Edits to an antibody Fv against a Microbulbifer phage tail assembly chaperone

The target was a phage tail assembly chaperone (TAC) family protein from Microbulbifer, or possibly one domain of it.

Target sequence: MELTIESLQQQGAFSGPPVERAITWKQGEQELTATVYVRRLSYHSAVSDVAALRGEGDVIAGRIAACIVDVEGKPVFTPKDITGEADPERGPLNANLTQALLLEIGAVNNLGKTPSSVS

Starting Fv, numbered sequentially along each chain: VH: QVQLQQSGTELMRPGASVKISCKAFGYTDAYSYENWMKQRPGQGLDWIGYIFEAIDLVTNNRKFKGKATLTVDRSSSTAYMELSSLTSEDSAVYYCARDDIFKGYFEYWGQGTLVTVSA VL: DIVLTQSPTYLAVSLGQRATISCRASESVYKDDDDRLHWYQQKPGQPPKLLIYRASNLASGIPARFSGSGSRTDFTLTINPVETDDVATYYCQQGASESVTFGSGTKLEIK

Computed backbone of the complex, before any changes:
Amino acid sequence: MELTIESLQQQGAFSGPPVERAITWKQGEQELTATVYVRRLSYHSAVSDVAALRGEGDVIAGRIAACIVDVEGKPVFTPKDITGEADPERGPLNANLTQALLLEIGAVNNLGKTPSSVS
Amino acid sequence: QVQLQQSGTELMRPGASVKISCKAFGYTDAYSYENWMKQRPGQGLDWIGYIFEAIDLVTNNRKFKGKATLTVDRSSSTAYMELSSLTSEDSAVYYCARDDIFKGYFEYWGQGTLVTVSA
Amino acid sequence: DIVLTQSPTYLAVSLGQRATISCRASESVYKDDDDRLHWYQQKPGQPPKLLIYRASNLASGIPARFSGSGSRTDFTLTINPVETDDVATYYCQQGASESVTFGSGTKLEIK
Repeated sequence: MELTIESLQQQGAFSGPPVERAITWKQGEQELTATVYVRRLSYHSAVSDVAALRGEGDVIAGRIAACIVDVEGKPVFTPKDITGEADPERGPLNANLTQALLLEIGAVNNLGKTPSSVS
Repeated sequence: QVQLQQSGTELMRPGASVKISCKAFGYTDAYSYENWMKQRPGQGLDWIGYIFEAIDLVTNNRKFKGKATLTVDRSSSTAYMELSSLTSEDSAVYYCARDDIFKGYFEYWGQGTLVTVSA
Repeated sequence: DIVLTQSPTYLAVSLGQRATISCRASESVYKDDDDRLHWYQQKPGQPPKLLIYRASNLASGIPARFSGSGSRTDFTLTINPVETDDVATYYCQQGASESVTFGSGTKLEIK
């Protein structure tokens, strides 16, 4: 194929719009549900991952902040909202919710489909 | 690649507690989680639970709630499992296994730790 | 919990022949476009060794005479041809639910 914006779109080379997903997590004895919008991994999420490796951010928090958006495509979280650095009185995001968000990002992006020794 | 080295054989009395370790060597990433399995002589494998160290989340099989306590020391890349109130039913080989949270299967296993509880 | 029932419990196969091991799940292990059913080999005194992941994918370093098939609730591990190094116990494992479970195991012997 010739390398063009059109041919790349037809091959799915661009991330596309966020994917609507339902998540469930436990908070105390309750099970809570929410609707989230998940971006496919792209240039921007790769930049966030590299920054975390250089000590400029948390890998988990950066991934969630880059991928979890509202219906308009605007990030719901900053990385510091997730780690708790944004507000020490509020603290970090609930651990079960953090994992639920991460697992949905993995599902949308087909993470964990190949062994570590291959990737 | 990851190699997992477990602590040695434990000979215990009923009512005691034992803490076994699993030290990881090699590359691990922020998505790694440490799982534990129990295998009684001539029997199959029972999943005990995991710890997802990046967010301090522990998930236990309800069959082991109150029996096993999972912790991790990030600085030494060592996971621990403490078994309390030992009985002869706790006599088994215990395995640690590590992979990433997205996979749900285990490529890397420790060599096993034999715990014997004499009645 | 998803119960994994393996059959047979014991299997004796002549060298060079085909061994077939079944794993049946009490409910579907299909999640996120894949069957989350995996196979392990375990020899005495050793930890389990991954053979097949996600129903049919051969793990790194595993001989091509091992293969996996099936979907949803019914899965098969096939060893063809059986060699002496294959004497072991084989386990299926599901990772579709929050609680990981293993099958009861199938012990393979050479007759």

Every structure and outcome here came from a computed prediction of the interface, and none from a laboratory measurement.

1. With heavy-chain Tyr31Val and Glu107Tyr in place, the mutant was predicted to fall far short of the incumbent, the starting design. In CDR-H1, Tyr31 had packed against target Val59 and Ile60 and hydrogen-bonded to Arg63, whereas the shorter valine, with no hydroxyl, only grazed Leu102. In CDR-H3, position 107 traded a hydrogen bond to target Ser117 for packing against it. Light-chain Asp32 also lost its salt bridge to target Arg21. Either edit could have been responsible.

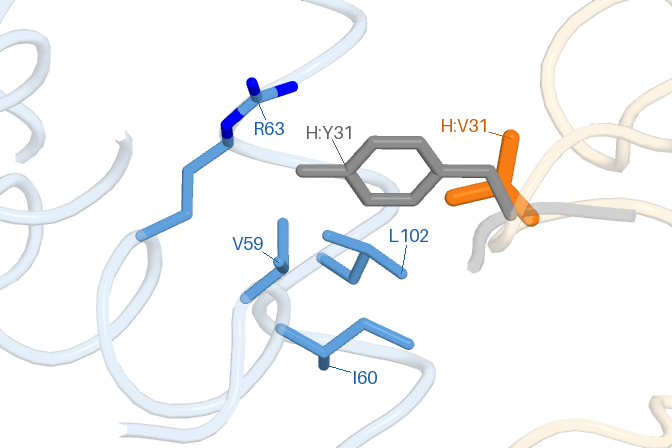
Heavy-chain Tyr31Val near target Val59, Ile60, Arg63 and Leu102, with the old side chain gray, the new one orange and target residues blue. The close-ups each come from a single predicted structure, whose polar contacts are dashed; some don't hold up in repeat predictions, and the text doesn't count them.

2. For heavy-chain Lys103Arg, binding was expected to be far weaker than the incumbent's. This CDR-H3 lysine had lain against target Gly112 and Pro115, hydrogen-bonding to Ser116 and the Thr114 backbone. The mutant could not be placed reliably on the target. Arginine preserved the charge, so its broader tip may have fitted poorly in the loop as it then stood.

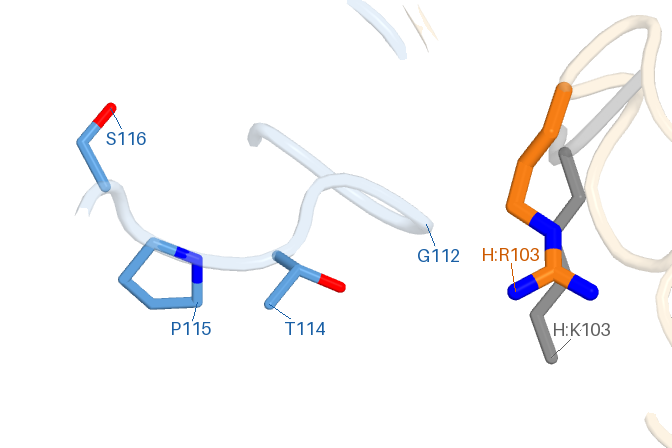
Heavy-chain Lys103Arg with target Gly112, Thr114, Pro115 and Ser116.

3. On the prediction, heavy-chain Tyr33Arg made binding stronger. The CDR-H1 tyrosine had made no consistent contact, and arginine only brushed target Gln99. Around it, however, heavy-chain Phe52 and Ile55 gained packing on target Ile60, and heavy-chain Ile101 on Gln99, although heavy-chain Glu107 lost its bond to Ser117. The benefit was probably indirect, with neighboring loops settling more closely onto the target's helices. This mutant became the incumbent.

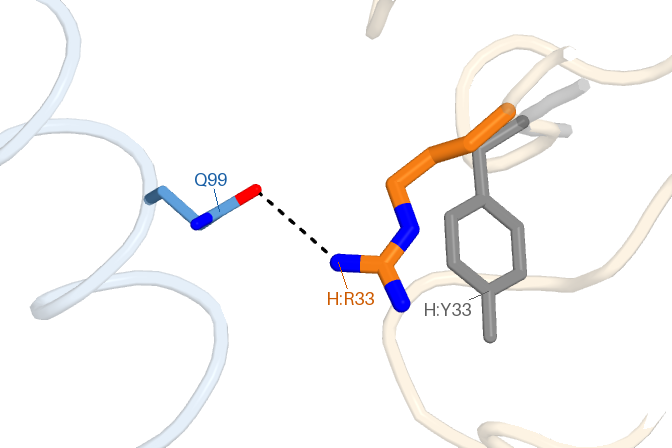
Heavy-chain Tyr33Arg with target Gln99.

4. Set against the new incumbent, heavy-chain Phe102Ile was predicted to be much worse. The CDR-H3 ring had spanned target Leu102, Gly106 and Leu111, but isoleucine reached only Leu111. Heavy-chain Lys103 next door also lost its hold on target Gly112, Thr114 and Ser116. Hydrophobicity alone was evidently insufficient, and a flat ring may have suited the shallow surface over the target glycine.

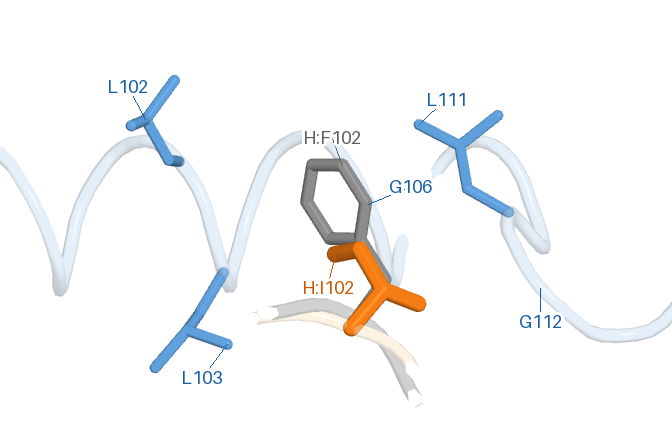
Heavy-chain Phe102Ile with target Leu102, Leu103, Gly106, Leu111 and Gly112.

5. Bearing heavy-chain Ala30Pro, the Fv was modelled as binding with about the same strength as the incumbent. Alanine had touched target Val59 and Ile60, and proline kept only Val59. This CDR-H1 position seemed to tolerate either small nonpolar residue, and alanine stayed.

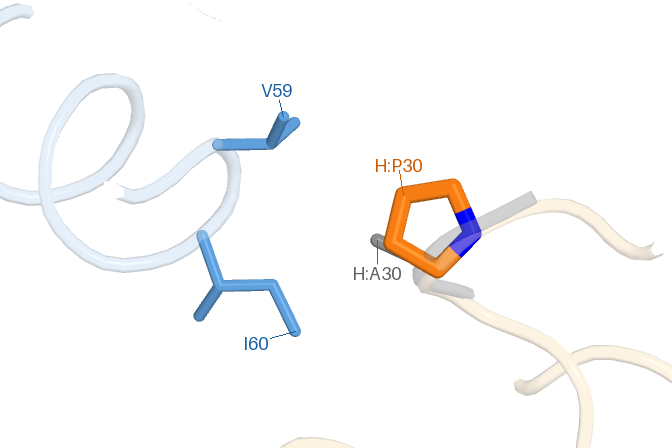
Heavy-chain Ala30Pro with target Val59 and Ile60.

6. With light-chain Arg54Glu in place, the mutant roughly matched the incumbent in the prediction. The CDR-L2 arginine had packed on target Lys113 and hydrogen-bonded to the backbone there and at Gly112, at the price of bringing like charges together. Glutamate scarcely reached Gly112, and heavy-chain Lys103 lost its hydrogen bonds to the same target loop. Relief of repulsion may have offset those losses. Arginine was retained.

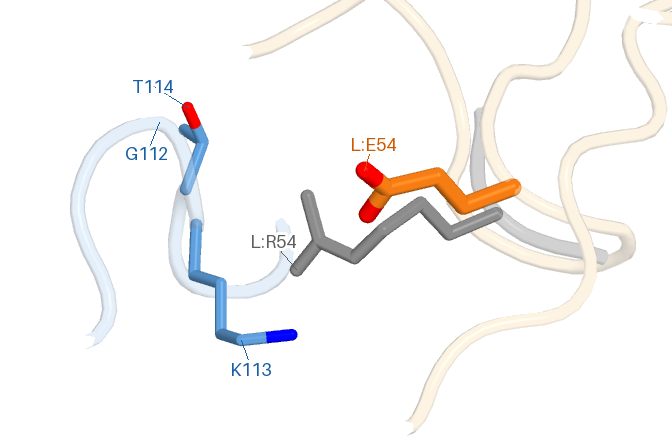
Light-chain Arg54Glu with target Gly112, Lys113 and Thr114.

7. For heavy-chain Phe52Tyr with Ile55Arg, expected binding was far weaker than the incumbent's. Both CDR-H2 residues had packed on target Ile60 and Gln99, with Phe52 also reaching Leu102 and Ile55 reaching Thr98. No dependable pose emerged for the mutant. Adding a hydroxyl and a charge to a largely nonpolar contact was plausibly costly, but the two effects could not be separated.

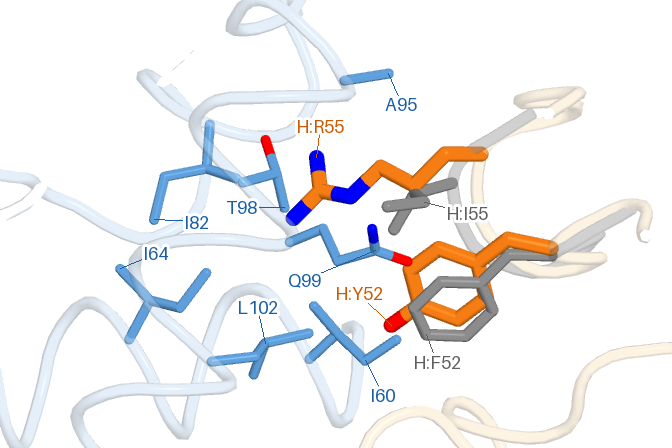
Heavy-chain Phe52Tyr and Ile55Arg laid onto the earlier design's pose, near target Ile60, Ala95, Thr98, Gln99 and Leu102.

8. Heavy-chain Leu57Val with Phe102Gly was predicted to make binding much weaker. Leu57 in CDR-H2 had rested on target Ala95 and Gln99, while Phe102 had covered Leu102, Gly106 and Leu111. The mutant's position on the target was left uncertain. Losing the ring was a likely contributor, given mutant 4, and glycine may also have loosened CDR-H3. The shorter valine was never tested alone.

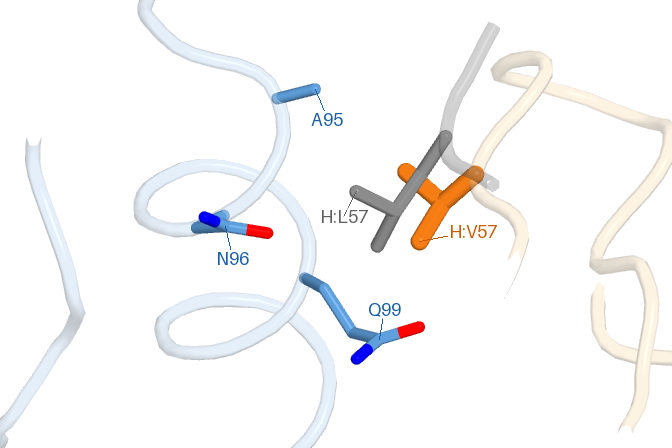
Heavy-chain Leu57Val with target Ala95, Asn96 and Gln99.

9. Compared with the incumbent, light-chain Asp32Asn with Tyr53Ala came out about equivalent in the prediction. In CDR-L1, Asp32 had formed a salt bridge with target Arg21, packed on Ala107 and bonded through its backbone to Lys113. Neutral asparagine hydrogen-bonded to target Glu104 instead. Framework position 53 still touched target Pro115 as alanine. Heavy-chain contacts shifted both ways, with Tyr105 gaining a bond to the target Gly112 backbone and Lys103 losing its bond to Thr114. The salt bridge appeared replaceable in this setting, though neither edit was kept.

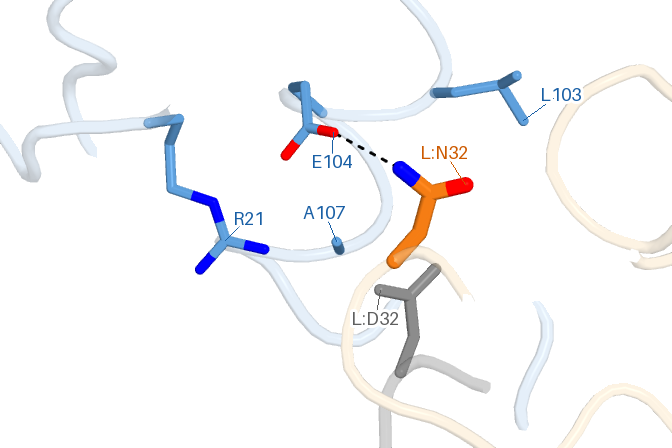
Light-chain Asp32Asn with target Arg21, Leu103, Glu104 and Ala107.

10. Bearing heavy-chain Tyr50Ser and Phe52Tyr, the Fv was predicted to bind far less strongly than the incumbent. Tyr50 had hydrogen-bonded to target Gln99, which serine was apparently too short to reach. Tyr52 kept target Leu102 but lost Ile60 and Gln99. Heavy-chain Tyr31 and Ile55 also came off Ile60, and new packing on target Arg63, Ala95 and Asn96 did not compensate. Phe52Tyr had now featured in two large setbacks, which made it suspect without isolating it.

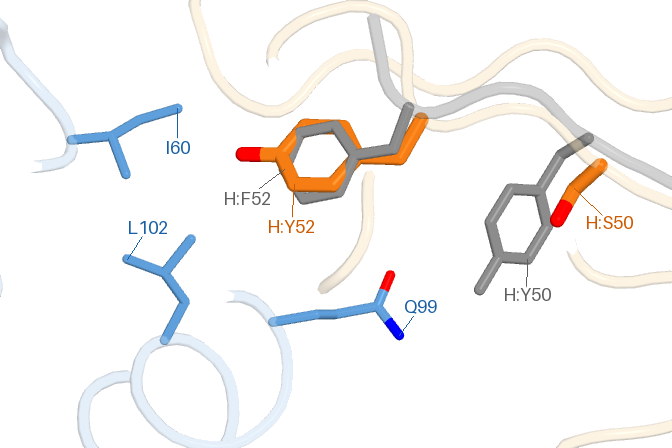
Heavy-chain Tyr50Ser and Phe52Tyr with target Ile60, Gln99 and Leu102.

11. With heavy-chain Tyr108Ile in place, predicted binding was about level with the incumbent's. The CDR-H3 tyrosine had packed on target Ser116, whereas isoleucine made no lasting contact. Heavy-chain Glu107 and light-chain Tyr53 also left target Pro115. Packing on this stretch of the target's tail seemed to contribute little. The edit was not carried forward.

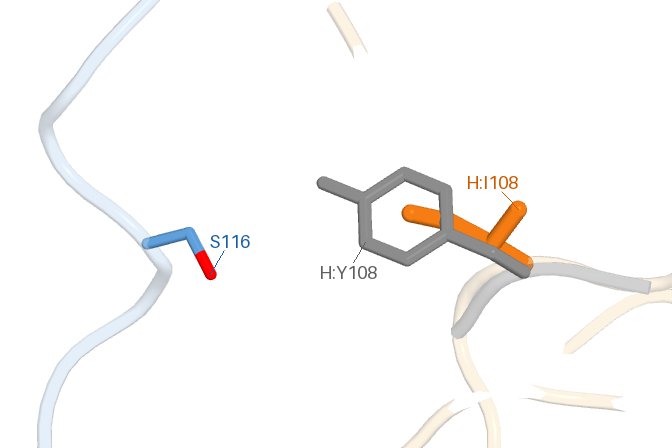
Heavy-chain Tyr108Ile with target Ser116.

12. For heavy-chain Arg33Lys with Phe52Ile, the expectation was much weaker binding than the incumbent's. Arg33 had only skimmed target Gln99, while Phe52 had bridged Ile60, Gln99 and Leu102. The mutant found no well-defined binding position. Both edits preserved general character, positive and hydrophobic respectively, so side-chain shape probably mattered at one site or both.

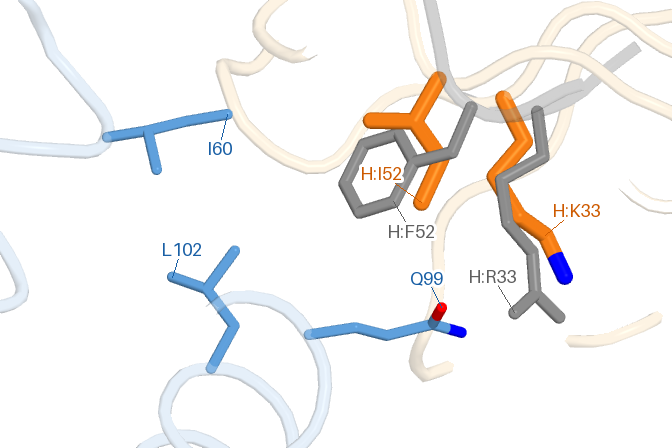
Heavy-chain Arg33Lys and Phe52Ile with target Ile60, Gln99 and Leu102.

13. On the prediction, heavy-chain Ala30Pro with Phe102Ala weakened binding. Proline again held target Val59 without Ile60. Ala102 retained target Leu111 but lost Leu102 and Gly106, while heavy-chain Tyr31 gained packing on target Arg63. Because Ala30Pro alone had been neutral, the missing ring was the likelier cause. The setback was smaller than with isoleucine, perhaps because alanine spared the contacts of heavy-chain Lys103.

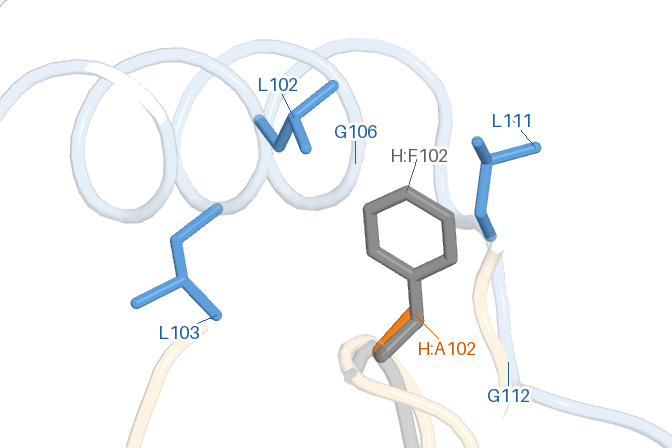
Heavy-chain Phe102Ala with target Leu102, Leu103, Gly106, Leu111 and Gly112.

14. Against the incumbent, heavy-chain Lys103Arg with Gly104Gln was predicted to be better. Arg103 kept the packing on target Gly112 and the bond to the Thr114 backbone but gave up Pro115 and Ser116. Gln104 just touched target Leu103, where glycine had made no stable contact, and heavy-chain Glu107 lost contacts with target Pro115 and Ser116. These contacts did not explain the gain. Replacing glycine may have steadied CDR-H3 in a shape that accommodated arginine, but Arg33 had also arrived since mutant 2, so Gln104 could not take sole credit. Both edits passed into the new incumbent.

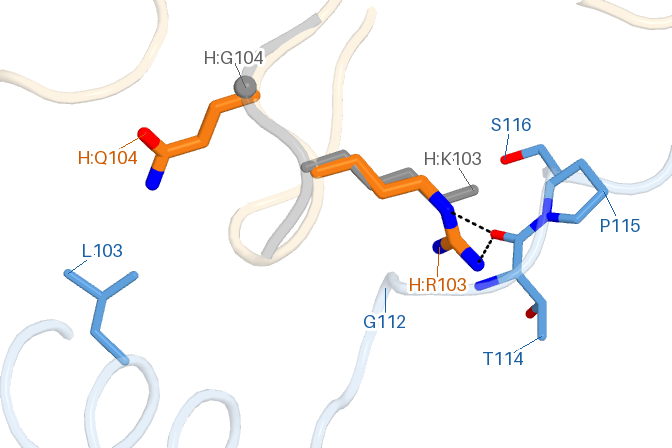
Heavy-chain Lys103Arg and Gly104Gln with target Leu103, Gly112, Thr114, Pro115 and Ser116.

15. Bearing heavy-chain Glu53Pro, the Fv bound with essentially unchanged strength in the model. Neither residue at this CDR-H2 position engaged the target consistently, although adjacent Phe52 lost its packing on target Gln99. The loop apparently tolerated a stiffer backbone and the loss of a charge. The incumbent stood.

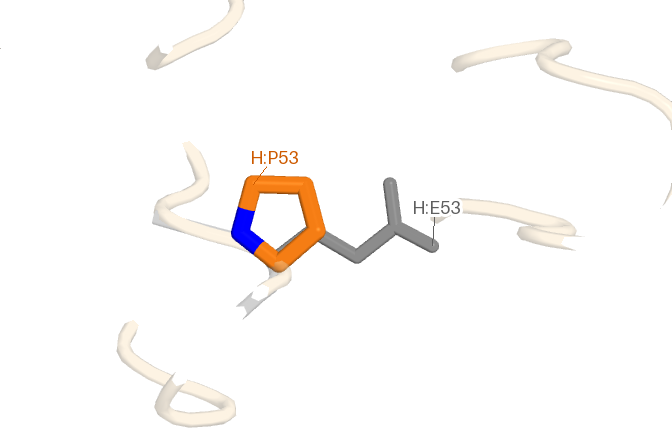
Heavy-chain Glu53Pro, with no target residue near enough to draw.

16. With heavy-chain Glu53Pro and Asp56Asn in place, the mutant was predicted to be about equal to the incumbent. Pro53 again stayed clear of the target, and heavy-chain Phe52 again lost Gln99. Position 56 only grazed target Ala95, whether as aspartate or asparagine. Neither negative charge in CDR-H2 seemed important, and neither edit was adopted.

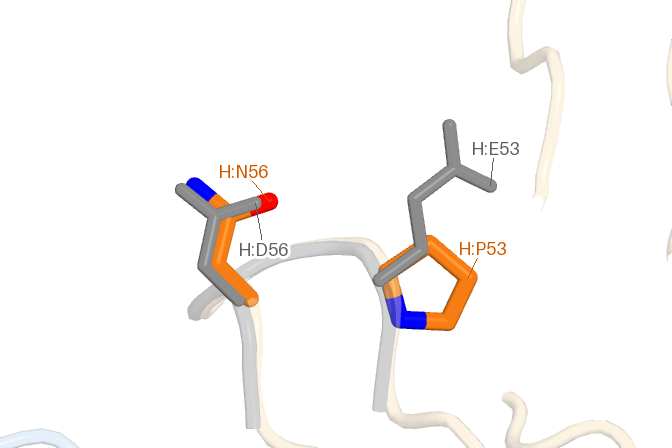
Heavy-chain Glu53Pro and Asp56Asn, with no target residue near enough to draw.

17. For heavy-chain Phe52His, binding was expected to be weaker than the incumbent's. Phenylalanine had packed on target Ile60, Gln99 and Leu102, but the smaller, more polar histidine hardly touched even Ile60. Light-chain Asp32 also lost its salt bridge to target Arg21. This lone edit suggested that the site favored a large nonpolar ring, consistent with the paired mutants carrying tyrosine or isoleucine there.

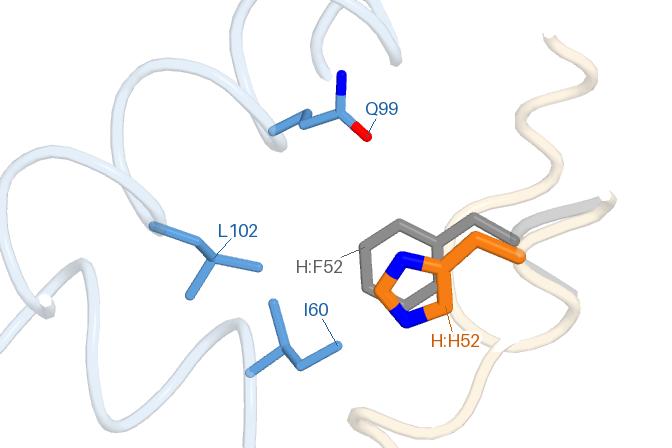
Heavy-chain Phe52His with target Ile60, Gln99 and Leu102.

The best design overall was mutant 14, carrying heavy-chain Tyr33Arg, Lys103Arg and Gly104Gln. It was predicted to bind far better than the starting Fv, with a confidently modelled interface in which Arg33 hydrogen-bonded to target Gln99.

Final sequence: VH: QVQLQQSGTELMRPGASVKISCKAFGYTDAYSRENWMKQRPGQGLDWIGYIFEAIDLVTNNRKFKGKATLTVDRSSSTAYMELSSLTSEDSAVYYCARDDIFRQYFEYWGQGTLVTVSA VL: DIVLTQSPTYLAVSLGQRATISCRASESVYKDDDDRLHWYQQKPGQPPKLLIYRASNLASGIPARFSGSGSRTDFTLTINPVETDDVATYYCQQGASESVTFGSGTKLEIK

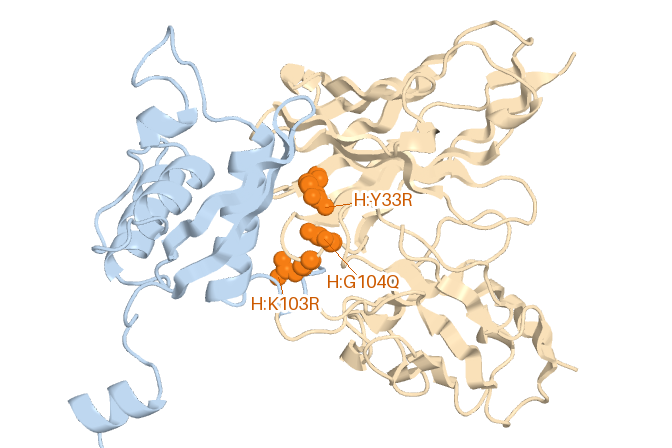
The whole final complex, with the target pale blue, the binder pale orange and side chains that differ from the start as orange spheres.

The predictions favored nonpolar coverage of the target's helical face. The clearest requirements were heavy-chain Phe52, against target Ile60, Gln99 and Leu102, and heavy-chain Phe102, over Gly106 and Leu111. Aliphatic heavy-chain Ile55, Leu57 and Ile101 extended that surface. Long polar side chains supplied hydrogen bonds, from heavy-chain Tyr31 to target Arg63 and from heavy-chain Arg33 and Tyr50 to Gln99. Tyr31, Tyr50, Ile55 and Leu57 were changed only in paired edits, so their individual importance remained uncertain.

At the target's Gly112 to Thr114 loop, the predictions favored a long basic residue at heavy-chain 103 bonding to the backbone, with arginine succeeding only alongside Gln104 and Arg33. Light-chain Asp34 paired with target Lys113 but was never varied. Heavy-chain positions 30, 53, 56 and 108 and light-chain positions 32, 53 and 54 accepted the edits tried without predicted gain. The changes to avoid were replacing either key phenylalanine, shrinking or adding charge to the side chains that gripped the helices, and assuming that a conservative swap would behave alike in every background.